# An antibody Fv against a cyanobacterial pterin dehydratase

The starting design is an antibody Fv lying across a mostly helical face of a putative pterin-4-alpha-carbinolamine dehydratase from Cyanophyceae. Every structure and binding outcome described here is predicted, and none is measured.

Target sequence: MATPAPLSKEELNVALSQISDWSIKDGKLHRQFQFASFVEAFGFMSSVALVAEAAGHHPEWFNVYNRVTIDLTTHDAGGITSKDIELASKVDKLAK

Starting design: VH: QVQLQQSGTELVMPGASVKMSCKASGYTSTLDDMHWVKQRPGQGLEWIGSILLSNGRISHNEKFKGKATLTVDESSSTAYMQLSSLTSEDSAVYFCSRESLVDPDSNYWGQGTSVTVSS VL: DIVLTQSPAILSVSPGERVSFSCRASQNVLYFLHWYQQRTNESPRLIIKYAKDLQSGIPSRFSGSGSGTDFTLSINSVESEDIADYYCQQDLGEPYTFGGGTKLELK

Predicted complex (target, then binder):
Amino acid sequence: MATPAPLSKEELNVALSQISDWSIKDGKLHRQFQFASFVEAFGFMSSVALVAEAAGHHPEWFNVYNRVTIDLTTHDAGGITSKDIELASKVDKLAK
Amino acid sequence: QVQLQQSGTELVMPGASVKMSCKASGYTSTLDDMHWVKQRPGQGLEWIGSILLSNGRISHNEKFKGKATLTVDESSSTAYMQLSSLTSEDSAVYFCSRESLVDPDSNYWGQGTSVTVSS
Amino acid sequence: DIVLTQSPAILSVSPGERVSFSCRASQNVLYFLHWYQQRTNESPRLIIKYAKDLQSGIPSRFSGSGSGTDFTLSINSVESEDIADYYCQQDLGEPYTFGGGTKLELK
Repeated sequence: MATPAPLSKEELNVALSQISDWSIKDGKLHRQFQFASFVEAFGFMSSVALVAEAAGHHPEWFNVYNRVTIDLTTHDAGGITSKDIELASKVDKLAK
Repeated sequence: QVQLQQSGTELVMPGASVKMSCKASGYTSTLDDMHWVKQRPGQGLEWIGSILLSNGRISHNEKFKGKATLTVDESSSTAYMQLSSLTSEDSAVYFCSRESLVDPDSNYWGQGTSVTVSS
Repeated sequence: DIVLTQSPAILSVSPGERVSFSCRASQNVLYFLHWYQQRTNESPRLIIKYAKDLQSGIPSRFSGSGSGTDFTLSINSVESEDIADYYCQQDLGEPYTFGGGTKLELK
């Protein structure tokens, strides 16, 4: 399976209009999430972990108490690809 | 290996409500999205909305907001859609479809529920 | 809403012929474009996901191509079991939308 090419600026703008809670930070898709509790944040991360592993595409992330910060990029491509957009969409569904 | 069984044909009066079901059998996961799709004769397919089983997140086609109400009973692996204030424009076949966020081979469709709103 | 325009409305072909179905999106959907087959009196069936990924159990005579706004579904040698309506569908943006469909007929 070939690594997809990085998205053009125009393609990134199209994607961001559909996943508007995400932004570009340091060349990566970026979003912070906040939950009611640590257990809810951890449950969210556990679900994201299952989706990421099934996709073979994993986030850069960290968690402090009820907050989770997620950055998405495709290292082999040197930028944001359609794989990052696909994962971001699924992450949004899991965040409710 | 997952099968979706939808409830039977509905013949209903204008102004009434109908609640239809979509029950999964076989192995299921809470990381599944349950979609509902309307098909009127000669009109193709129209997405109504979806509900994620793990957290109850609902995504709506704005056109159906207020018309269709989506719910799930996770313990019975059954999704429900209620249509309210029925008119002849609601006469259609309604499909449920289950899509896994983690299993690429898990796109399953029910057989459809036919709803006829009498004039 | 992202409008998907399928053409032609009807394809009439002889068995063994190659056939192509066109889907054009009103705005860029990247590769978030999927193809469904629906035979008479049946439920839709996903055949291609993400523009080109053939689904399990779907014959290798089916293929998909394209990205962005122009997408093609192809059958390289039509068989009688392929007689159906074919729909494209996008899920980049809500509401998810379907094309109007293309009916495949045998001559």

Numbering is sequential along each chain. The heavy-chain loops cover a hydrophobic patch of target L50, V51 and L94 and reach the target's tail, K93 to K96. Target K93 sits between the two chains, forming a salt bridge with heavy-chain D33 and a hydrogen bond with light-chain Y96. The light-chain loops also meet target E11, V14 and Q18 on one helix, and S82, I85 and E86 on another.

Each mutant is made from, and compared with, the best design so far, which we call the reference.

## The hydrophobic patch and the target's tail

Heavy-chain L31, in CDR-H1, rests against target L50. What does a larger, aromatic side chain do there, as in L31->F?

The substitution is predicted to be harmless, with no real gain, so the reference stays. The ring reaches target S47, L50, V51 and L94, while heavy-chain V102 loses touch with L50. The added packing may simply offset what it displaces.

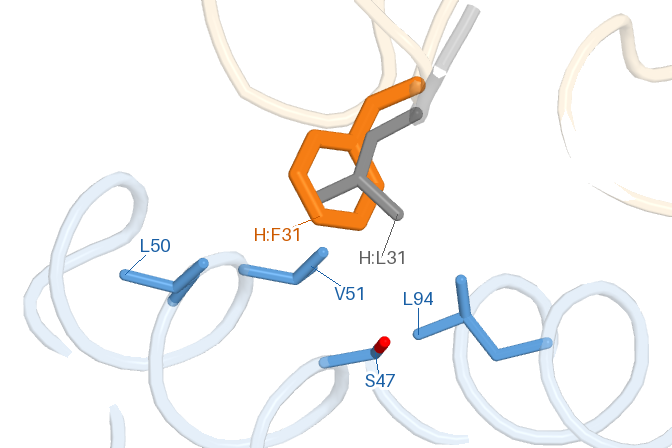
Heavy-chain L31->F, with the old side chain in gray, the new one in orange, and target S47, L50, V51 and L94 in blue. Each close-up shows one of several predicted models, with close polar atoms joined by dashes; the text counts only contacts that most of the models share.

Heavy-chain N55, in CDR-H2, hydrogen bonds to the backbone of target K93 and L94. It also lies against K96 and bonds to it through its own backbone. How does N55->E fare beside these lysines?

The modelled interaction gets weaker. Glutamate finds no lasting contact, and heavy-chain L52 comes away from target K93 and L94. An amide can donate hydrogen bonds to backbone carbonyls and a carboxylate cannot, which probably matters more than the nearby positive charge.

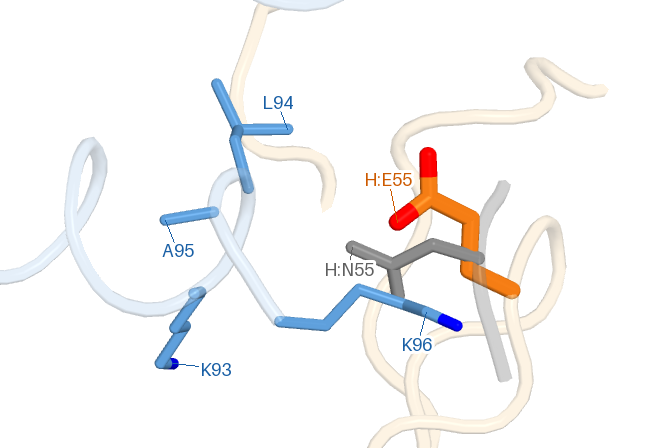
Heavy-chain N55->E beside target K93, L94, A95 and K96.

What if the residue facing that backbone stays neutral and polar, with heavy-chain N55->T?

The predicted effect is again negative, and asparagine stays. Threonine makes no consistent contact with the target. Its hydroxyl can donate a hydrogen bond, but the short, branched side chain likely lacks the amide's reach and geometry.

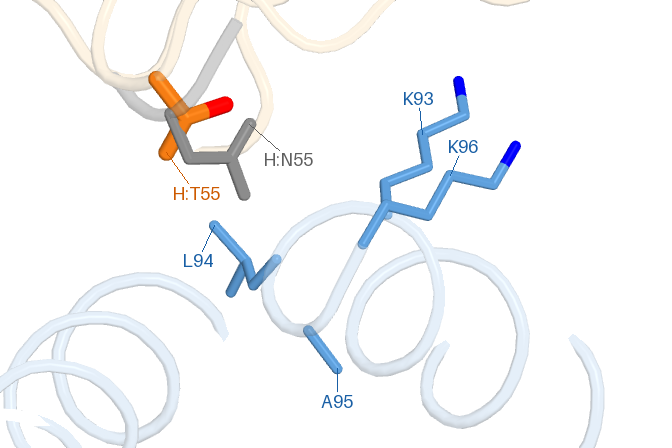
Heavy-chain N55->T with target residues K93 to K96.

Heavy-chain L101, in CDR-H3, leans on target L94, with K90 nearby. What follows from L101->E?

This is computed to be strongly unfavorable. The glutamate does lie against target K90 and form a salt bridge, but heavy-chain V102 loses target V51, and light-chain Y31 loses target S82. The ion pair apparently cannot repay the loss of a leucine from the hydrophobic patch.

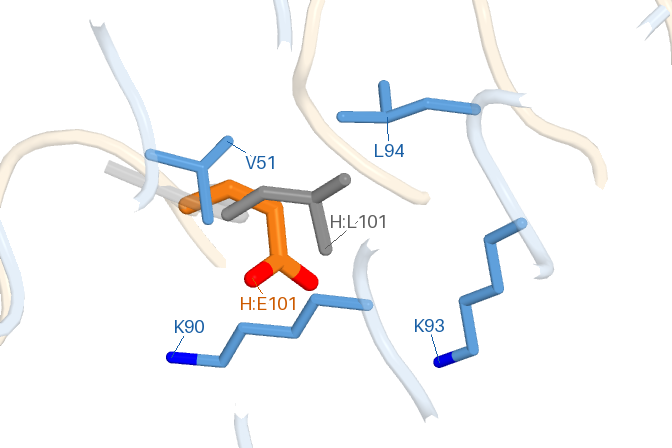
Heavy-chain L101->E among target V51, K90, K93 and L94.

## Around target Q18 and K93

Light-chain L92, in CDR-L3, sits against target Q18. How does the design respond to L92->P?

The modelled interface deteriorates. Proline touches target S89 in place of Q18. Its compact ring probably cannot cover the surface that leucine reaches, and it may also constrain the loop.

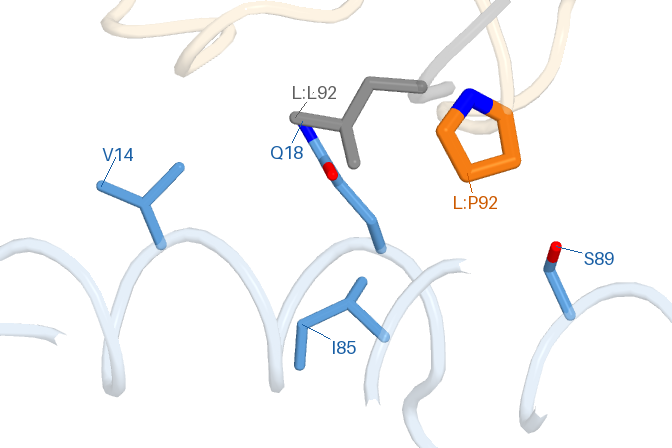
Light-chain L92->P with target V14, Q18, I85 and S89.

Heavy-chain D33, in CDR-H1, makes the salt bridge to target K93. What do you expect from D33->P?

It is predicted to be very harmful. The antibody can no longer be placed reliably on the target, so there are no new contacts to interpret. Losing the charge partner of K93 and distorting the loop are both plausible causes.

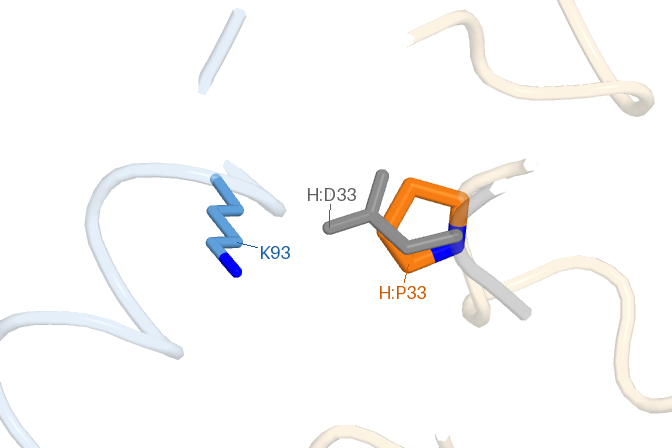
Heavy-chain D33->P, laid onto the reference pose, with target K93.

Heavy-chain L52, in CDR-H2, lies over target K93 and L94. Does L52->F change anything?

The modelled interaction is about as strong as before, and leucine stays. Phenylalanine covers the same residues. Heavy-chain D33 gains packing with target K93, and heavy-chain L101 with K90 and K93, but light-chain Y96 loses its hydrogen bond to K93. The gains and the loss seem to cancel.

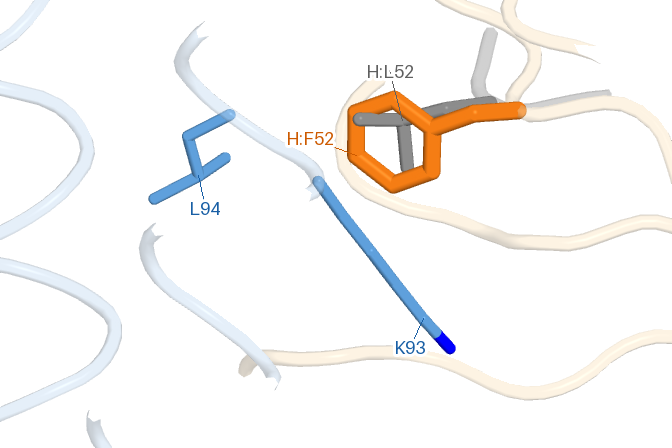
Heavy-chain L52->F next to target K93 and L94.

In the same loop, heavy-chain R57 runs alongside target K93 and K96, positive beside positive. What happens when R57->N removes its charge?

The predicted effect is neutral, leaving the reference unchanged. Asparagine hydrogen bonds to the backbone of target K93 and K96 and still rests against K96. Meanwhile K93 loses its contact with heavy-chain L52 and its bond from heavy-chain N55, which suggests that the loop merely redistributes its hold.

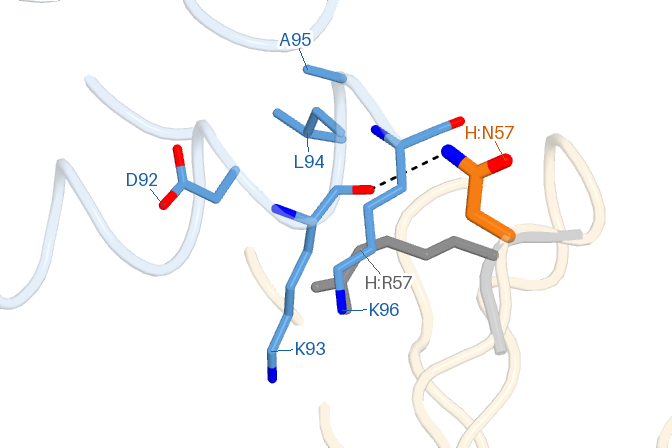
Heavy-chain R57->N with target residues D92 to K96.

Return to light-chain L92 and its contact with target Q18. How does a small polar residue suit that glutamine, in L92->T?

The substitution is computed to be unfavorable, so leucine remains. Threonine only grazes Q18. Together with the proline mutant, this suggests that the position needs a side chain long enough to reach the helix.

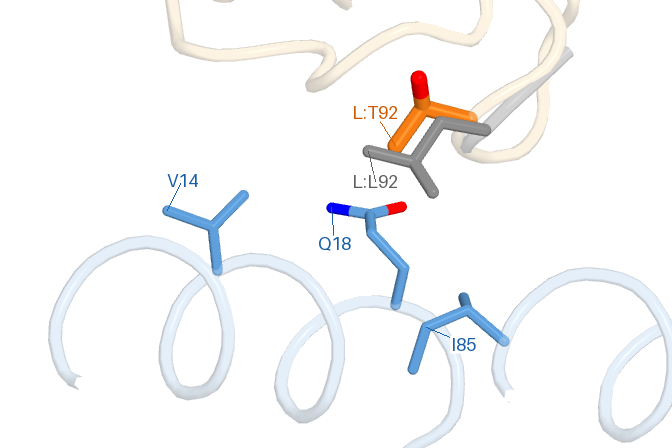
Light-chain L92->T near target V14, Q18 and I85.

## Along the helix from target S82 to L94

Light-chain L30 touches target E11, while light-chain Y50 lies against target E86 and hydrogen bonds to it. What comes of facing both acids with positive charges, in light-chain L30->K + Y50->R?

The modelled interface deteriorates sharply, and no dependable placement of the antibody emerges. Matching charges on paper is evidently not enough. With no contacts to read, we cannot say why, or which substitution is responsible.

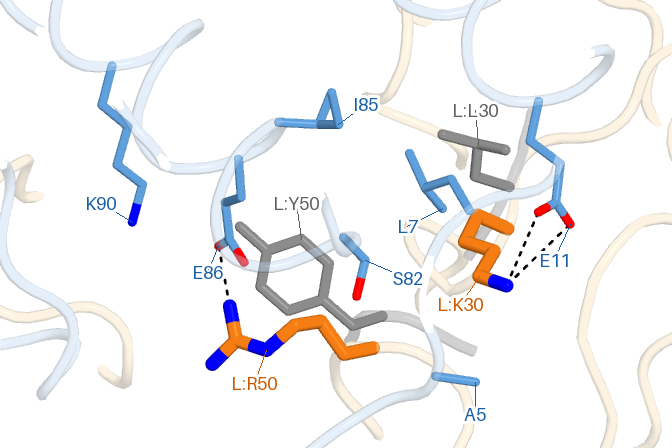
Light-chain L30->K + Y50->R with target residues including E11, S82, I85, E86 and K90.

Now take light-chain Y50 alone, with its packing and hydrogen bond at target E86. What does Y50->N do?

It is computed to make little difference and is not carried forward. Asparagine scarcely reaches E86. Heavy-chain L101 gains contact with target K90, and light-chain Y31 loses target S82. The tyrosine's hydrogen bond therefore looks dispensable.

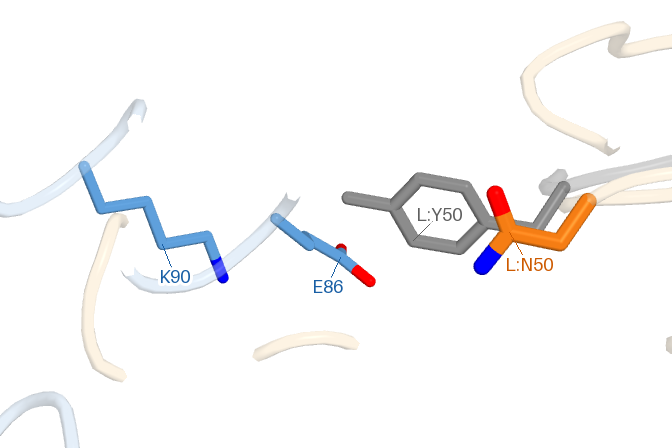
Light-chain Y50->N beside target E86 and K90.

Consider heavy-chain L101 again, resting on target L94. What if its replacement is small and uncharged, as in L101->S?

The modelled interaction gets much weaker. Serine just brushes target V51 and A54. As with glutamate, heavy-chain V102 loses target V51 and light-chain Y31 loses target S82, although light-chain F32 and Y50 now reach target S82 and M1, respectively. Since both replacements fare badly, the likely common cause is the missing hydrophobic bulk.

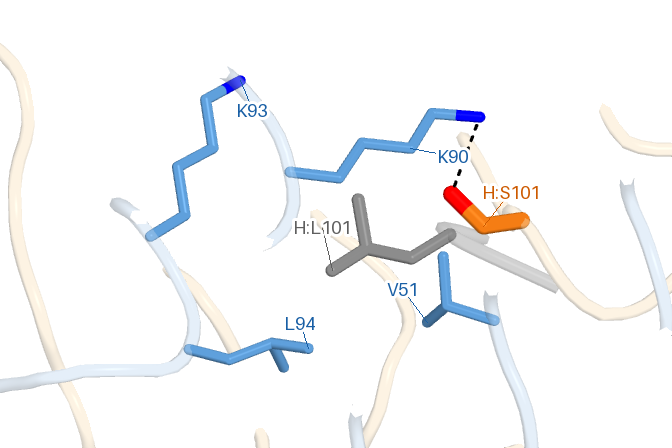
Heavy-chain L101->S among target V51, K90, K93 and L94.

Heavy-chain D33 pairs with target K93, and light-chain Y31 touches target S82 and hydrogen bonds to E86. What is your guess for heavy-chain D33->E + light-chain Y31->K?

The modelled interface improves, and this mutant becomes the reference. The longer glutamate keeps the salt bridge to K93 and also lies against that lysine. Light-chain K31 keeps the S82 contact and forms a salt bridge with E86. Either the added packing or the new ion pair could be responsible, as the substitutions arrive together.

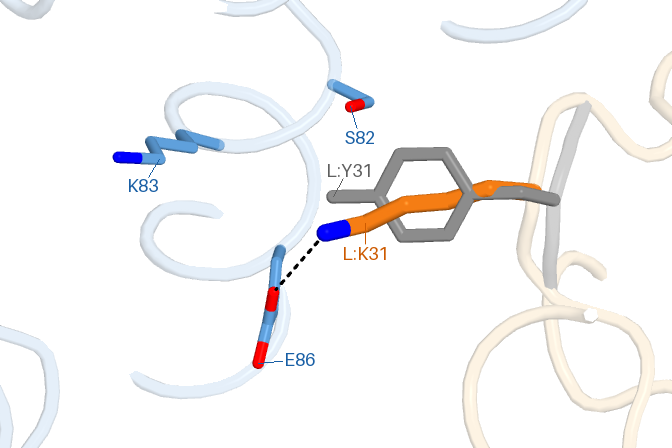
Light-chain Y31->K with target S82, K83 and E86.

Light-chain K31 now engages target S82 and E86, whereas light-chain V29 has no regular partner on the target. Where does light-chain V29->I + K31->S take us?

The pair is predicted to be harmless but no better, so the reference keeps valine and lysine. Neither new residue holds a contact with the target. This hints that the salt bridge to E86 contributes little and that heavy-chain E33 mattered more in the previous mutant, though the isoleucine could be compensating indirectly.

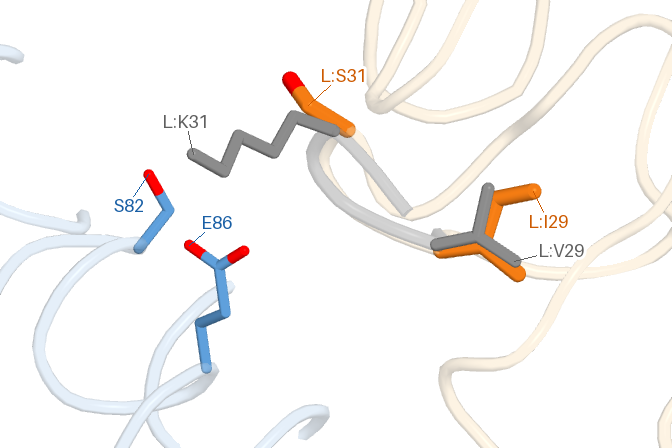
Light-chain V29->I + K31->S with target S82 and E86.

## The surroundings of target L94 and E86

Heavy-chain S54, in CDR-H2, sits at the rim and only skims target L94. What does S54->I do from there?

The predicted effect is positive, and isoleucine joins the reference. It makes only glancing contact with target S47 and L94, while heavy-chain V102 shifts from target L50 to A54. A nonpolar side chain may suit the edge of the hydrophobic patch, but the contacts do not clearly explain the gain.

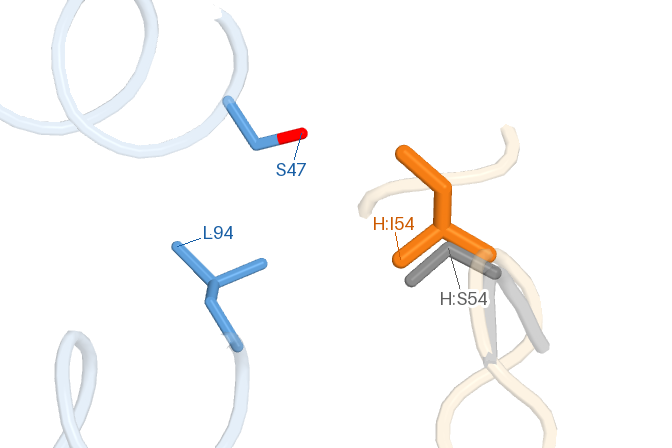
Heavy-chain S54->I near target S47 and L94.

In this reference, light-chain F32 of CDR-L1 lies against target S82, I85 and E86. What comes of adding a hydroxyl, with F32->Y?

The modelled interaction gets stronger, and tyrosine is carried forward. It hydrogen bonds to E86 and stays against it, while giving up S82 and I85. Light-chain L30 gains target V14, and light-chain Y50 lets go of E86. Tyrosine probably suits this spot because it offers the carboxylate a donor while keeping an aromatic ring.

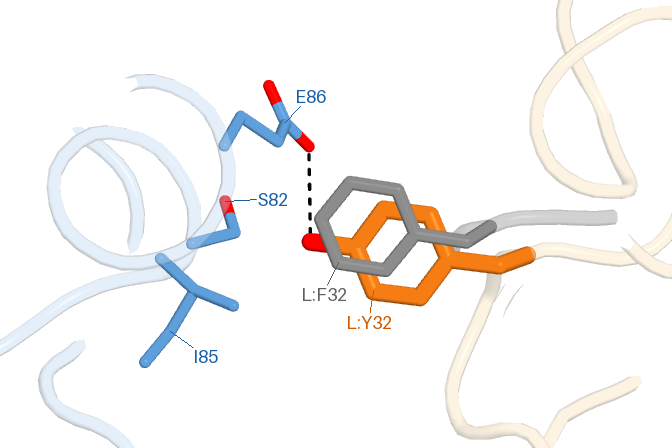
Light-chain F32->Y with target S82, I85 and E86.

Heavy-chain L52 covers target K93 and L94. Heavy-chain L101 also touches L94, and its backbone now hydrogen bonds to target K90. How does heavy-chain L52->K + L101->E turn out?

The predicted effect is strongly negative, and the reference stands. The complex is too uncertain for its contacts to be read. Surrounding target L94 with charges is probably costly, in line with the earlier glutamate mutant at heavy-chain 101, but the lysine's share cannot be separated out.

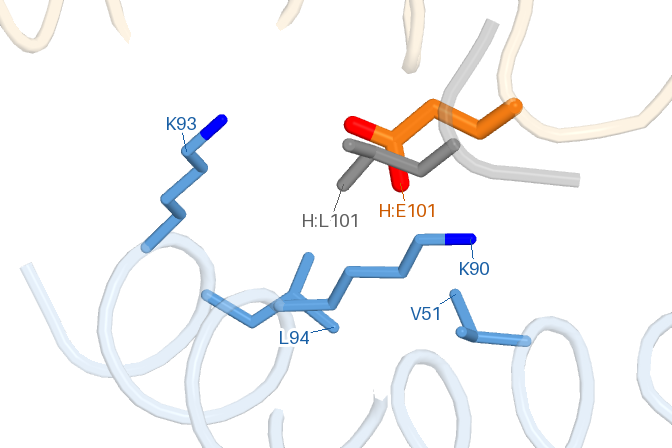
Heavy-chain L101->E, laid onto the reference pose, with target V51, K90, K93 and L94.

Light-chain Y32 rests against target E86 and hydrogen bonds to it. What about a different polar side chain, with Y32->D?

It is predicted to be harmful, and tyrosine stays. Aspartate puts a negative charge close to E86, and light-chain L30 loses target V14. Repulsion and the loss of the ring likely both contribute.

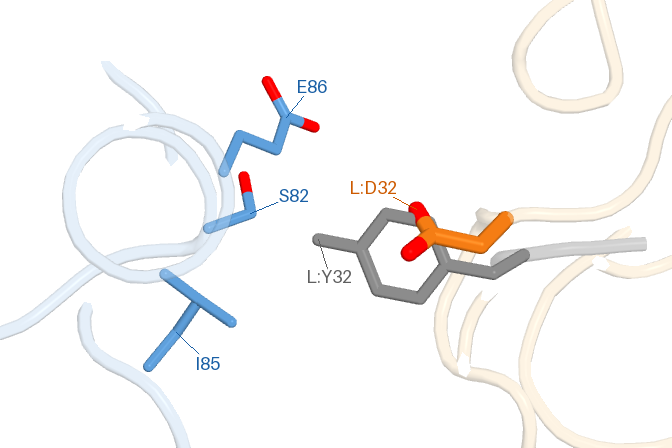
Light-chain Y32->D with target S82, I85 and E86.

## The whole interface

The best design carries heavy-chain D33->E + S54->I and light-chain Y31->K + F32->Y. Its interface is predicted with confidence and is computed to be far more favorable than that of the starting design.

Final design: VH: QVQLQQSGTELVMPGASVKMSCKASGYTSTLDEMHWVKQRPGQGLEWIGSILLINGRISHNEKFKGKATLTVDESSSTAYMQLSSLTSEDSAVYFCSRESLVDPDSNYWGQGTSVTVSS VL: DIVLTQSPAILSVSPGERVSFSCRASQNVLKYLHWYQQRTNESPRLIIKYAKDLQSGIPSRFSGSGSGTDFTLSINSVESEDIADYYCQQDLGEPYTFGGGTKLELK

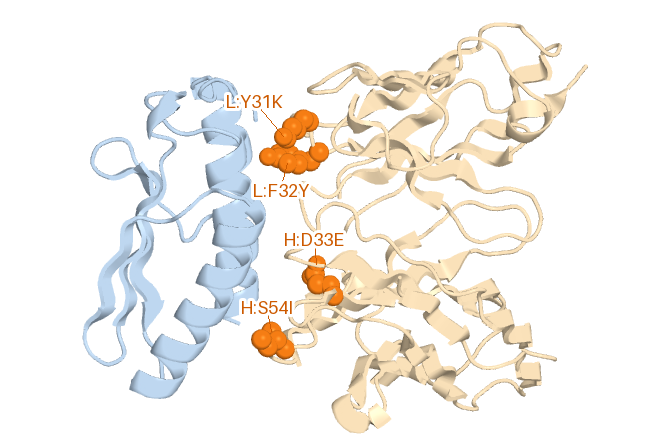
The whole final complex, with the target in pale blue, the antibody in pale orange, and side chains that differ from the start as orange spheres.

So what does this target want from a binder? At the hydrophobic patch, the predictions favor nonpolar side chains, above all leucine at heavy-chain 101, with isoleucine at heavy-chain 54 on the rim. Leucine and phenylalanine serve about equally at heavy-chain 31 and 52. Opposite target Q18, leucine is preferred at light-chain 92.

Among the polar contacts, the predictions favor an acid at heavy-chain 33 for target K93, with glutamate in the best design. They also favor asparagine at heavy-chain 55 for the backbone of the target's tail, and tyrosine at light-chain 32 for target E86. Light-chain 31 and 50 and heavy-chain 57 appear more tolerant.

The predictions argue against charged or small polar residues at heavy-chain 101, proline at heavy-chain 33, losing the amide at heavy-chain 55, shorter side chains at light-chain 92, and an acid at light-chain 32. They also give little support to trading a well-packed residue for a charged one merely because an opposite charge lies nearby.